The binder covers a mostly helical surface of precorrin-2 dehydrogenase from Chloroflexota, where a patch of hydrophobic side chains is bordered by arginines, lysines and glutamines. It is an 81-residue minibinder that lays its first two helices against this surface. All structures and binding changes here are computational predictions, and none comes from an experiment.

Target sequence: MVGGMVTTKSNVAFILRRDEGTMIYPVMLNIRGRRCVVVGGGRVAFRKVIGLLNAGAEVIVISPQLNALLTKLVDQSQIKWQSQRYVNGLLKPHQPFVVIAATDSPDVNRVVADDAEALGALVNIVDESAESDFNNMAVIDRSPLTIAISTGGASPALTTHLKQKLDTSIGDEYIVLAKWMQELRSDVQRQIPSENARHAFWYAVIDSEILSLLRSGHEQAAHDLLRRLLSECVEAVS

Starting binder sequence: MTKKERIEALIEEYIDPQRGVAEEMKQVIEEMKNYIASGGNDEKKLDEYRLDYEALETAAPFFGRYLVREVKKVLESEKDN

Predicted starting complex, target first:
């Protein structure tokens, strides 16, 4: 269900849900070491489990049965498995930070969501974006650069198109520069004490030929230019 | 068991999940192909197949990282006799 207006013939009712994408607080959620529960044992559950594991979470799966790949994760002690059908109250012993309701049954997913809400856990209900506390976004992950994209559930095709377009438009040169800027942060703070001067330095770096040199494959020349700009800025403020 | 025998066992534990990933990737592709052949054109459903395949692509390195980690533990443990 996308937010906005719902109309029926017997009643004209405007059901106010999340206004079309305007009341969302976009965040990077740190779940490393946090307990997360996934309810469900199929393909969708597997998809969610892999995402949580890649983010470093401690994962527990509640389901009477698991598909073969989830079973292998249990065999390797990568996740814990509680083998039972979901009933009210099963989340409480785990005290999860995040809960994902990923069963084929909307009724079961609702019970899971109600339990999570009562515990104060963040809940995602698969295929129910409007009823979820959070939803996954399309991500371009190029550490230290992360780009997250959401169309508010309006169009998976549009989201995929935008991801591909941004991925192409933001090439490796931006990633290399972002890494160099991250590596230089402490040196810049130490050598350029003024916040205004540091700000000007960073903009000079971005506006320089560094990105053009990186795009053309002249990495050493780009790095030499970065060092020269720093030296010039340090001399200018001494 | 010797370090060699322990590593050989770990390799066998790795091969089975990799075969499982490959089999499931093939199944996802066949299901998507059959859906299209039947006239299916729901963009949301087509995107679900893409997401399923993408998750499988990320699962293979996850199982490989497990193997590498466990082999490292074996190599760092007490030495072979």
């Amino acid at each position: 269900m996308v937010g906005g207006m719902v109309t029926t013939k017997s009643n004209v009712a405007f059901i106010l849900r999340r206004d079309e994408g305007t009341m969302i607080y976009p965040v990077m959620l740190n779940i490393r070491g946090r307990r997360c529960v996934v309810v469900g044992g199929g393909r969708v559950a597997f998809r969610k489990v892999i995402g949580l594991l890649n983010a470093g979470a401690e994962v527990i799966v509640i389901s009477p049965q698991l598909n073969a790949l989830l079973t292998k994760l249990v065999d390797q002690s990568q996740i814990k498995w509680q083998s039972q059908r979901y009933v009210n109250g099963l989340l409480k012993p785990h005290q999860p930070f995040v809960v994902i309701a990923a069963t084929d049954s909307p009724d079961v997913n609702r019970v899971v969501a109600d339990d999570a809400e009562a515990l104060g856990a963040l809940v995602n209900i698969v295929d129910e974006s409007a009823e979820s506390d959070f939803n996954n976004m399309a991500v371009i992950d190029r550490s230290p650069l992360t780009i997250a994209i959401s169309t508010g559930g309006a169009s998976p095709a549009l989201t995929t198109h935008l991801k591909q377009k941004l991925d192409t438009s933001i090439g490796d040169e931006y990633i290399v520069l972002a890494k160099w800027m991250q590596e230089l942060r402490s040196d810049v703070q130490r050598q350029i004490p003024s916040e205004n001067a540091r700000h000007a330095f960073w903009y000079a770096v971005i506006d320089s030929e560094i990105l053009s040199l990186l795009r053309s494959g002249h990495e050493q020349a780009a790095h030499d230019l970065l060092r020269r700009l720093l030296s010039e800025c340090v001399e200018a403020v001494s | 068991m010797t370090k060699k025998e322990r590593i050989e066992a770990l390799i066998e534990e790795y091969i089975d999940p990799q075969r499982g990933v490959a089999e499931e990737m093939k199944q996802v592709i066949e299901e998507m192909k059959n859906y299209i052949a039947s006239g299916g054109n729901d963009e949301k459903k087509l995107d679900e197949y893409r997401l399923d395949y993408e998750a499988l692509e990320t699962a293979a390195p996850f199982f490989g990282r497990y193997l590498v980690r466990e082999v490292k533990k074996v190599l760092e443990s007490e030495k072979d006799n």

At the outset, the binder's second helix places A59, F62 and F63 on the patch formed by the target's F46, I50, L53 and L73. Acidic residues from both binder helices pair with the target's R43, R47, K72 and K163. Each step alters the working design, meaning the best binder so far, and is judged against it.

## Step 1: L56I

The binder's L56, in the second helix, only grazes the target's F46 and L69. Relative to the working design, L56I greatly weakens the predicted association. The variant has no reliable placement on the target, and L56 stays. Such light contacts do not explain the loss, though isoleucine branches close to the backbone and may fit this helical site poorly.

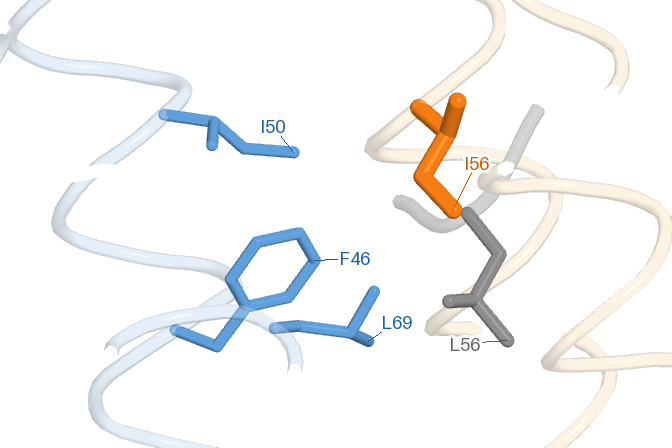
L56I is shown with the old side chain in gray, the new one in orange, and the target's F46, I50 and L69 in blue. Only one of the repeated predictions is pictured each time, with dashes for its possible hydrogen bonds; some don't hold up in repeat predictions, and the text doesn't count them.

## Step 2: F62V

The binder's F62, further along that helix, rests against the target's L53, L73 and Q78. By the model's reckoning, F62V is a stronger binder than the working design, and it is carried forward. Valine keeps the target's L53, trades L73 for I50, and forms a backbone hydrogen bond with Q78. A compact hydrophobic group probably lets the helix settle more comfortably here.

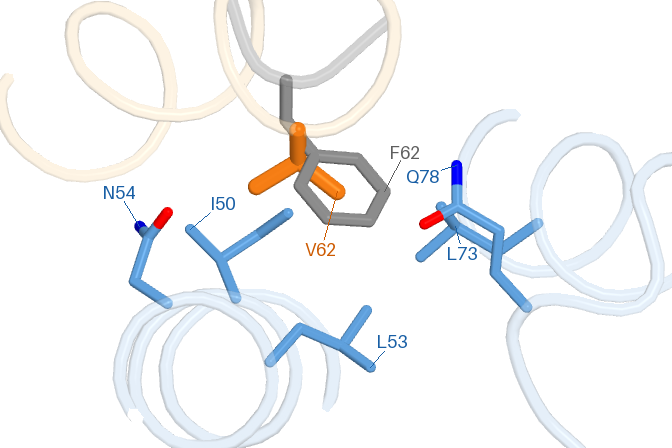
F62V is shown beside the target's I50, L53, N54, L73 and Q78.

## Step 3: A59V

The methyl group of the binder's A59 lies against the target's F46 and I50. What A59V does to predicted binding is reduce it sharply. No convincing complex emerges, so alanine remains. The space probably has no room for valine's extra methyl groups, however well their chemistry matches the patch.

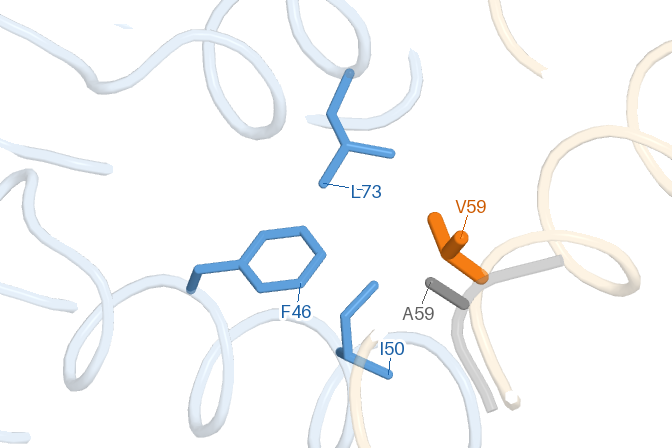
A59V is shown near the target's F46, I50 and L73.

## Step 4: E48D/F63W

Both substitutions fall in the binder's second helix, where E48 sits near the like-charged target residue D127 and F63 contacts the target's K72, L73 and Q76. Together they strengthen the predicted association, and both enter the working design.

D48 is still close to the target's D127. W63 lies against the target's F46 and L73 and hydrogen-bonds to Q76, while the binder's R65 gains a hydrogen bond to the target's L53 backbone. The binder's A59 loses touch with F46, and V62 gives up its bond to Q78. Tryptophan's broad ring and polar NH plausibly suit a hydrophobic patch with a polar rim, but neither substitution is tested alone, so the credit belongs to the pair.

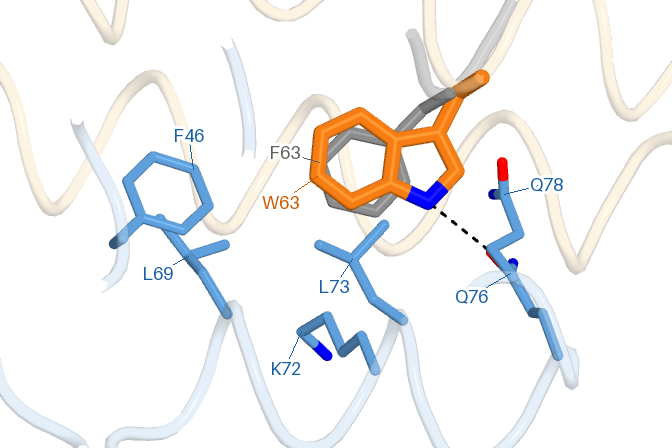
F63W is shown among the target's F46, L69, K72, L73, Q76 and Q78.

## Step 5: D52T

The binder's D52, in the second helix, touches the target's R43 and forms a salt bridge with R47. The model rates D52T a far weaker binder than the working design. It cannot place the variant with confidence, and D52 is retained. Threonine has no charge to offer these arginines, which suggests that the aspartate is an anchor.

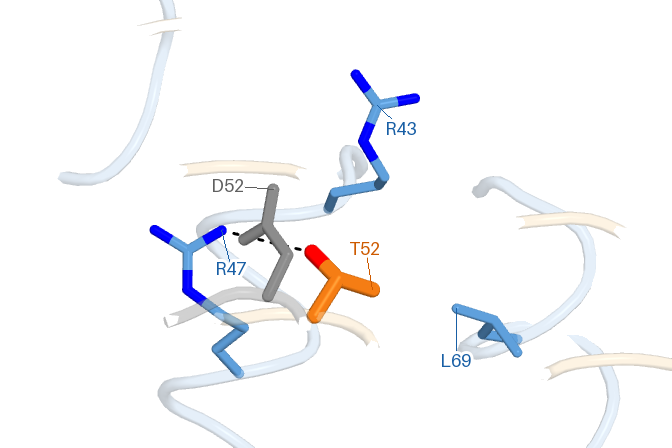
D52T is shown with the target's R43, R47 and L69.

## Step 6: E31Y/E43N

In the binder's first helix, E31 forms a salt bridge with the target's R43. In its second, E43 brushes the target's S155, P156 and A157. The effect of E31Y/E43N on predicted binding is a large reduction. The variant finds no dependable position, and both glutamates stay. Losing the salt bridge is a plausible cause, but the two substitutions cannot be separated.

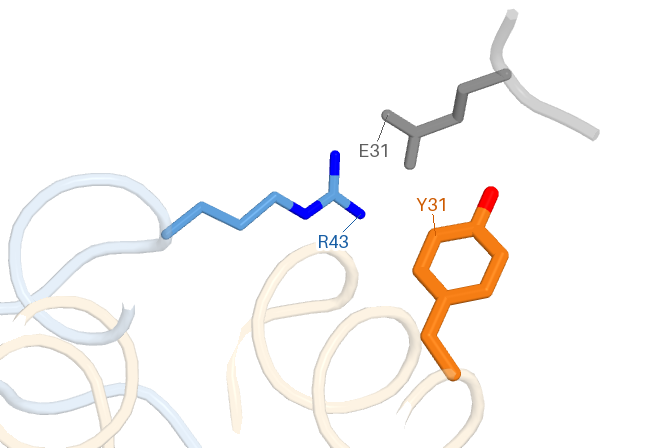
E31Y is shown near the target's R43, with the variant laid onto the earlier design's pose.

## Step 7: V62W/W63M

On the hydrophobic patch, the binder's V62 meets the target's I50 and L53, while W63 meets F46 and L73 and hydrogen-bonds to Q76. V62W/W63M greatly weakens the predicted association. The modelled complex becomes uncertain, and neither substitution is kept. Tryptophan may crowd position 62, and methionine lacks the aromatic face that both earlier residues offer at 63. Either could be responsible.

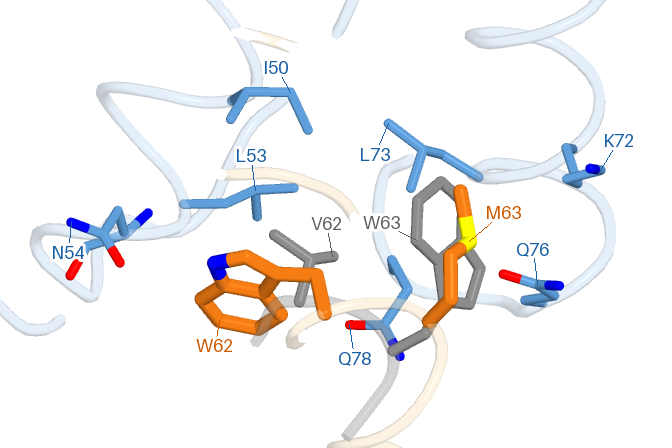
V62W and W63M are shown with the target's I50, L53, N54, K72, L73, Q76 and Q78.

## Step 8: E70Q

The binder's E70, late in the second helix, makes no lasting contact with the target. By the model's reckoning, E70Q binds about as well as the working design. Glutamine finds no partner either, so the charge here seems to matter little. E70 stays.

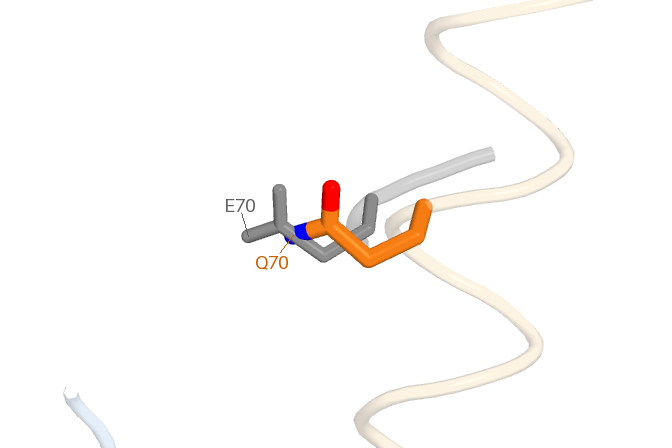
E70Q is shown with no target residue close enough to be drawn.

## Step 9: L51E

The binder's L51, in the second helix, leans on the target's R47. L51E does essentially nothing to predicted binding. Glutamate keeps that contact and adds a salt bridge to R47, while the binder's R50 loses its hydrogen bond to the target's T160. These changes may cancel, or an arginine already paired with the binder's D52 may gain little from another acid. Leucine is retained.

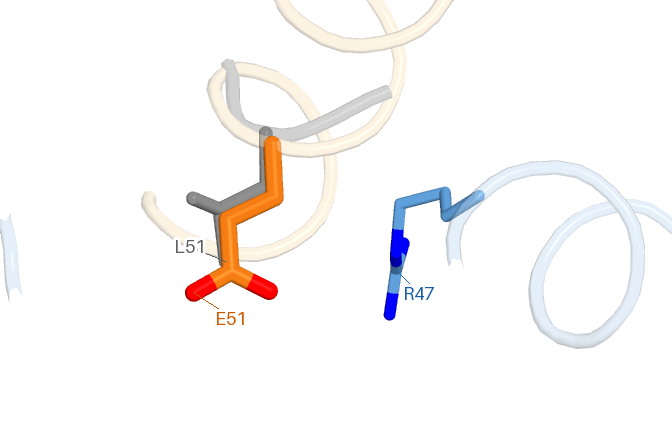
L51E is shown next to the target's R47.

## Step 10: K44R

Early in the binder's second helix, K44 forms a salt bridge with D127 in a target loop. Relative to the working design, K44R leaves the predicted association about the same. Arginine makes the same bridge, so either positive side chain appears to serve. K44 remains.

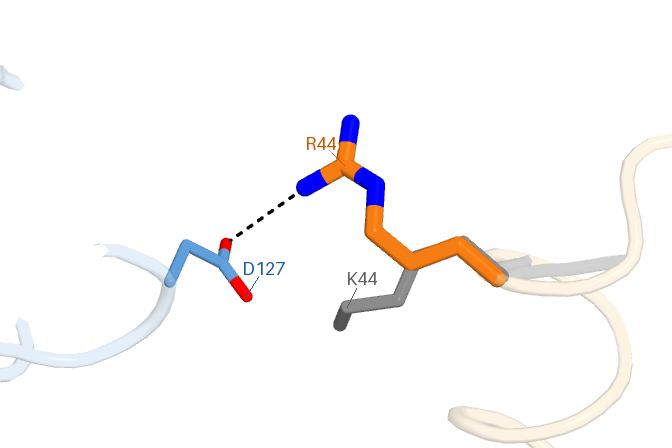
K44R is shown next to the target's D127.

## Step 11: E54R

The binder's E54, midway along the second helix, forms a salt bridge with the target's K163. The model finds E54R about as good a binder as the working design. This holds even though arginine puts a positive charge near the lysine. Perhaps these flexible side chains are so well solvated that their pairing contributes little. E54 stays.

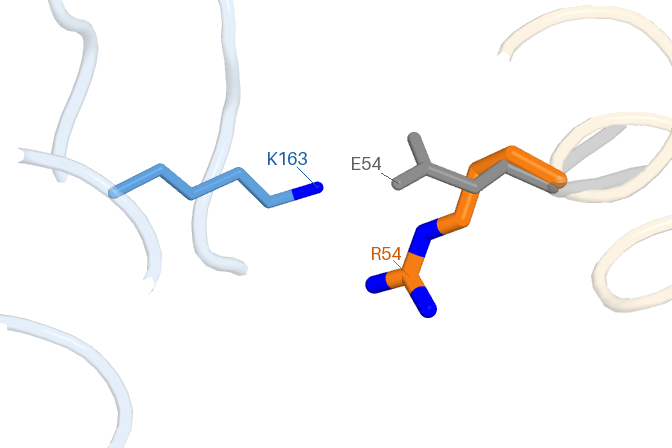
E54R is shown near the target's K163.

## Step 12: A55P

The next binder residue, A55, sits against the target's R47. What A55P does to predicted binding is cut it severely. No trustworthy arrangement of the two proteins results, and alanine is kept. Proline cannot donate the backbone hydrogen bond a helix needs, so it probably distorts the middle of the main binding helix.

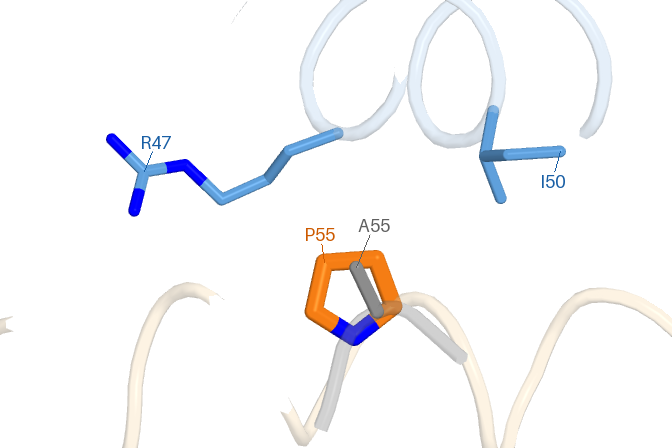
A55P is shown with the target's R47 and I50.

## Step 13: E13Q

The binder's E13, in the first helix, makes a backbone hydrogen bond with the target's Q76. E13Q weakens the predicted association and is set aside. The bond survives, so the contacts do not explain the drop. Lost attraction to this positively charged surface is one possibility.

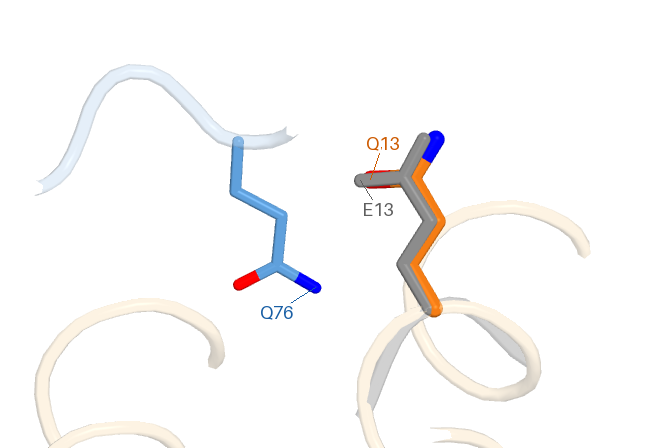
E13Q is shown beside the target's Q76.

## Step 14: D47N/R50V

In the binder's second helix, D47 touches the target's P156, while R50 hydrogen-bonds to the target's T160 and lies near the like-charged K163. By the model's reckoning, D47N/R50V is a much weaker binder, and it is not adopted.

N47 still touches P156, but V50 has no persistent partner, and the binder's R65 loses its bond to the target's L53 backbone. That distant change hints at a shift of the helix. Neither substitution can be blamed alone, especially as the T160 bond also disappears in step 9 without a net cost.

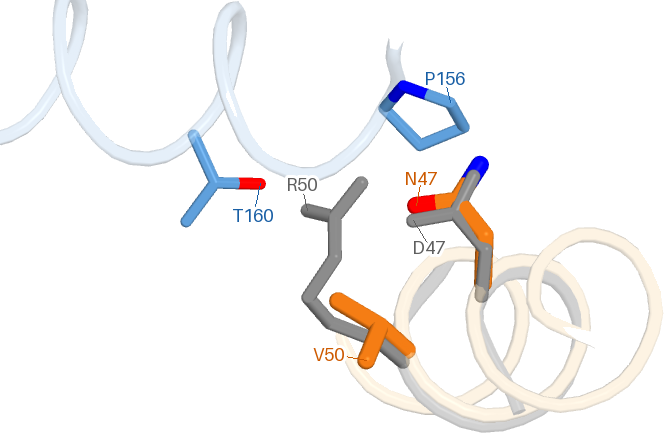
D47N and R50V are shown with the target's P156 and T160.

## Step 15: Y66T

The ring of the binder's Y66, in the second helix, lies against the target's Q76 and Q78. Y66T reduces predicted binding, so tyrosine stays. Threonine hydrogen-bonds to Q78, and the binder's E13 now rests against Q76, but these gains apparently cannot replace a broad ring covering both glutamines.

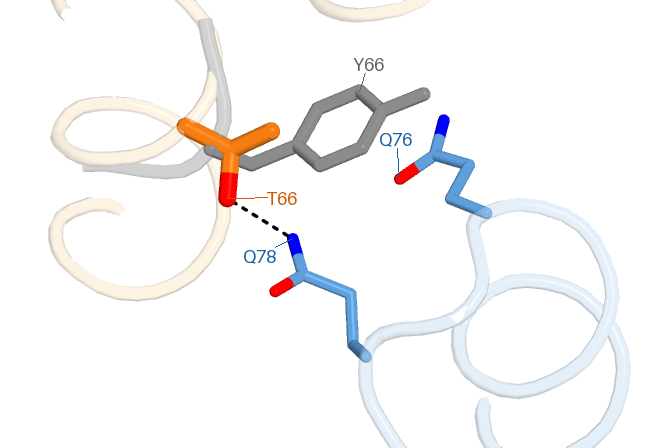
Y66T is shown with the target's Q76 and Q78.

## Step 16: G20A

The binder's G20, in the first helix, makes only glancing contact with the target's L69. Relative to the working design, G20A strengthens the predicted association, and it is kept. The new methyl group meets the target's K72, and the binder's D48 gains a salt bridge to the target's R47. Alanine probably fills a small gap and also steadies the helix, which it favors more than glycine does.

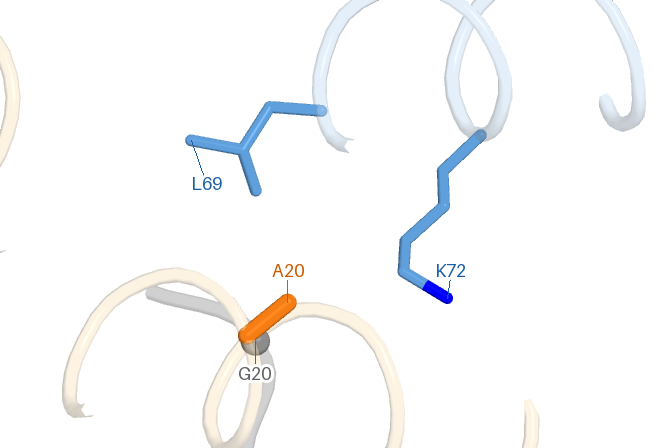
G20A is shown beside the target's L69 and K72.

## What this target wants from a binder

The best design carries G20A/E48D/F62V/F63W. It is predicted to bind far better than the starting design, with a confidently modelled interface.

Final binder sequence: MTKKERIEALIEEYIDPQRAVAEEMKQVIEEMKNYIASGGNDEKKLDDYRLDYEALETAAPVWGRYLVREVKKVLESEKDN

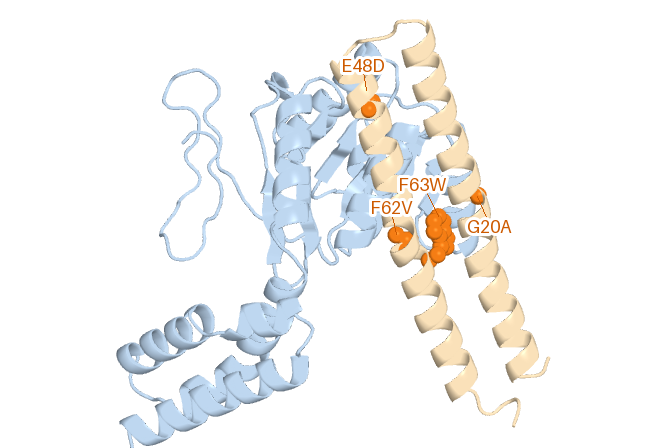
The whole final complex is shown with the target in pale blue, the binder in pale orange, and the side chains that differ from the start as orange spheres.

The predictions favor carefully sized side chains over the target's F46, I50, L53 and L73: leucine at binder position 56, alanine at 59 and valine at 62. An aromatic ring appears to suit 63, where tryptophan succeeds in combination with D48. At the rim, they favor tyrosine at 66 across the target's Q76 and Q78, and alanine at 20 against its K72.

They also favor acids facing the target's R43 and R47, most clearly the binder's D52 and possibly E31, along with glutamate at 13. Binder positions 44, 51, 54 and 70 tolerate the substitutions tried, and adding or removing a salt bridge does not by itself foretell the outcome.

The model argues against proline at 55, branching near the backbone at 56 or 59, and threonine in place of D52 or Y66. It also disfavors E31Y/E43N, D47N/R50V and V62W/W63M, though only as pairs.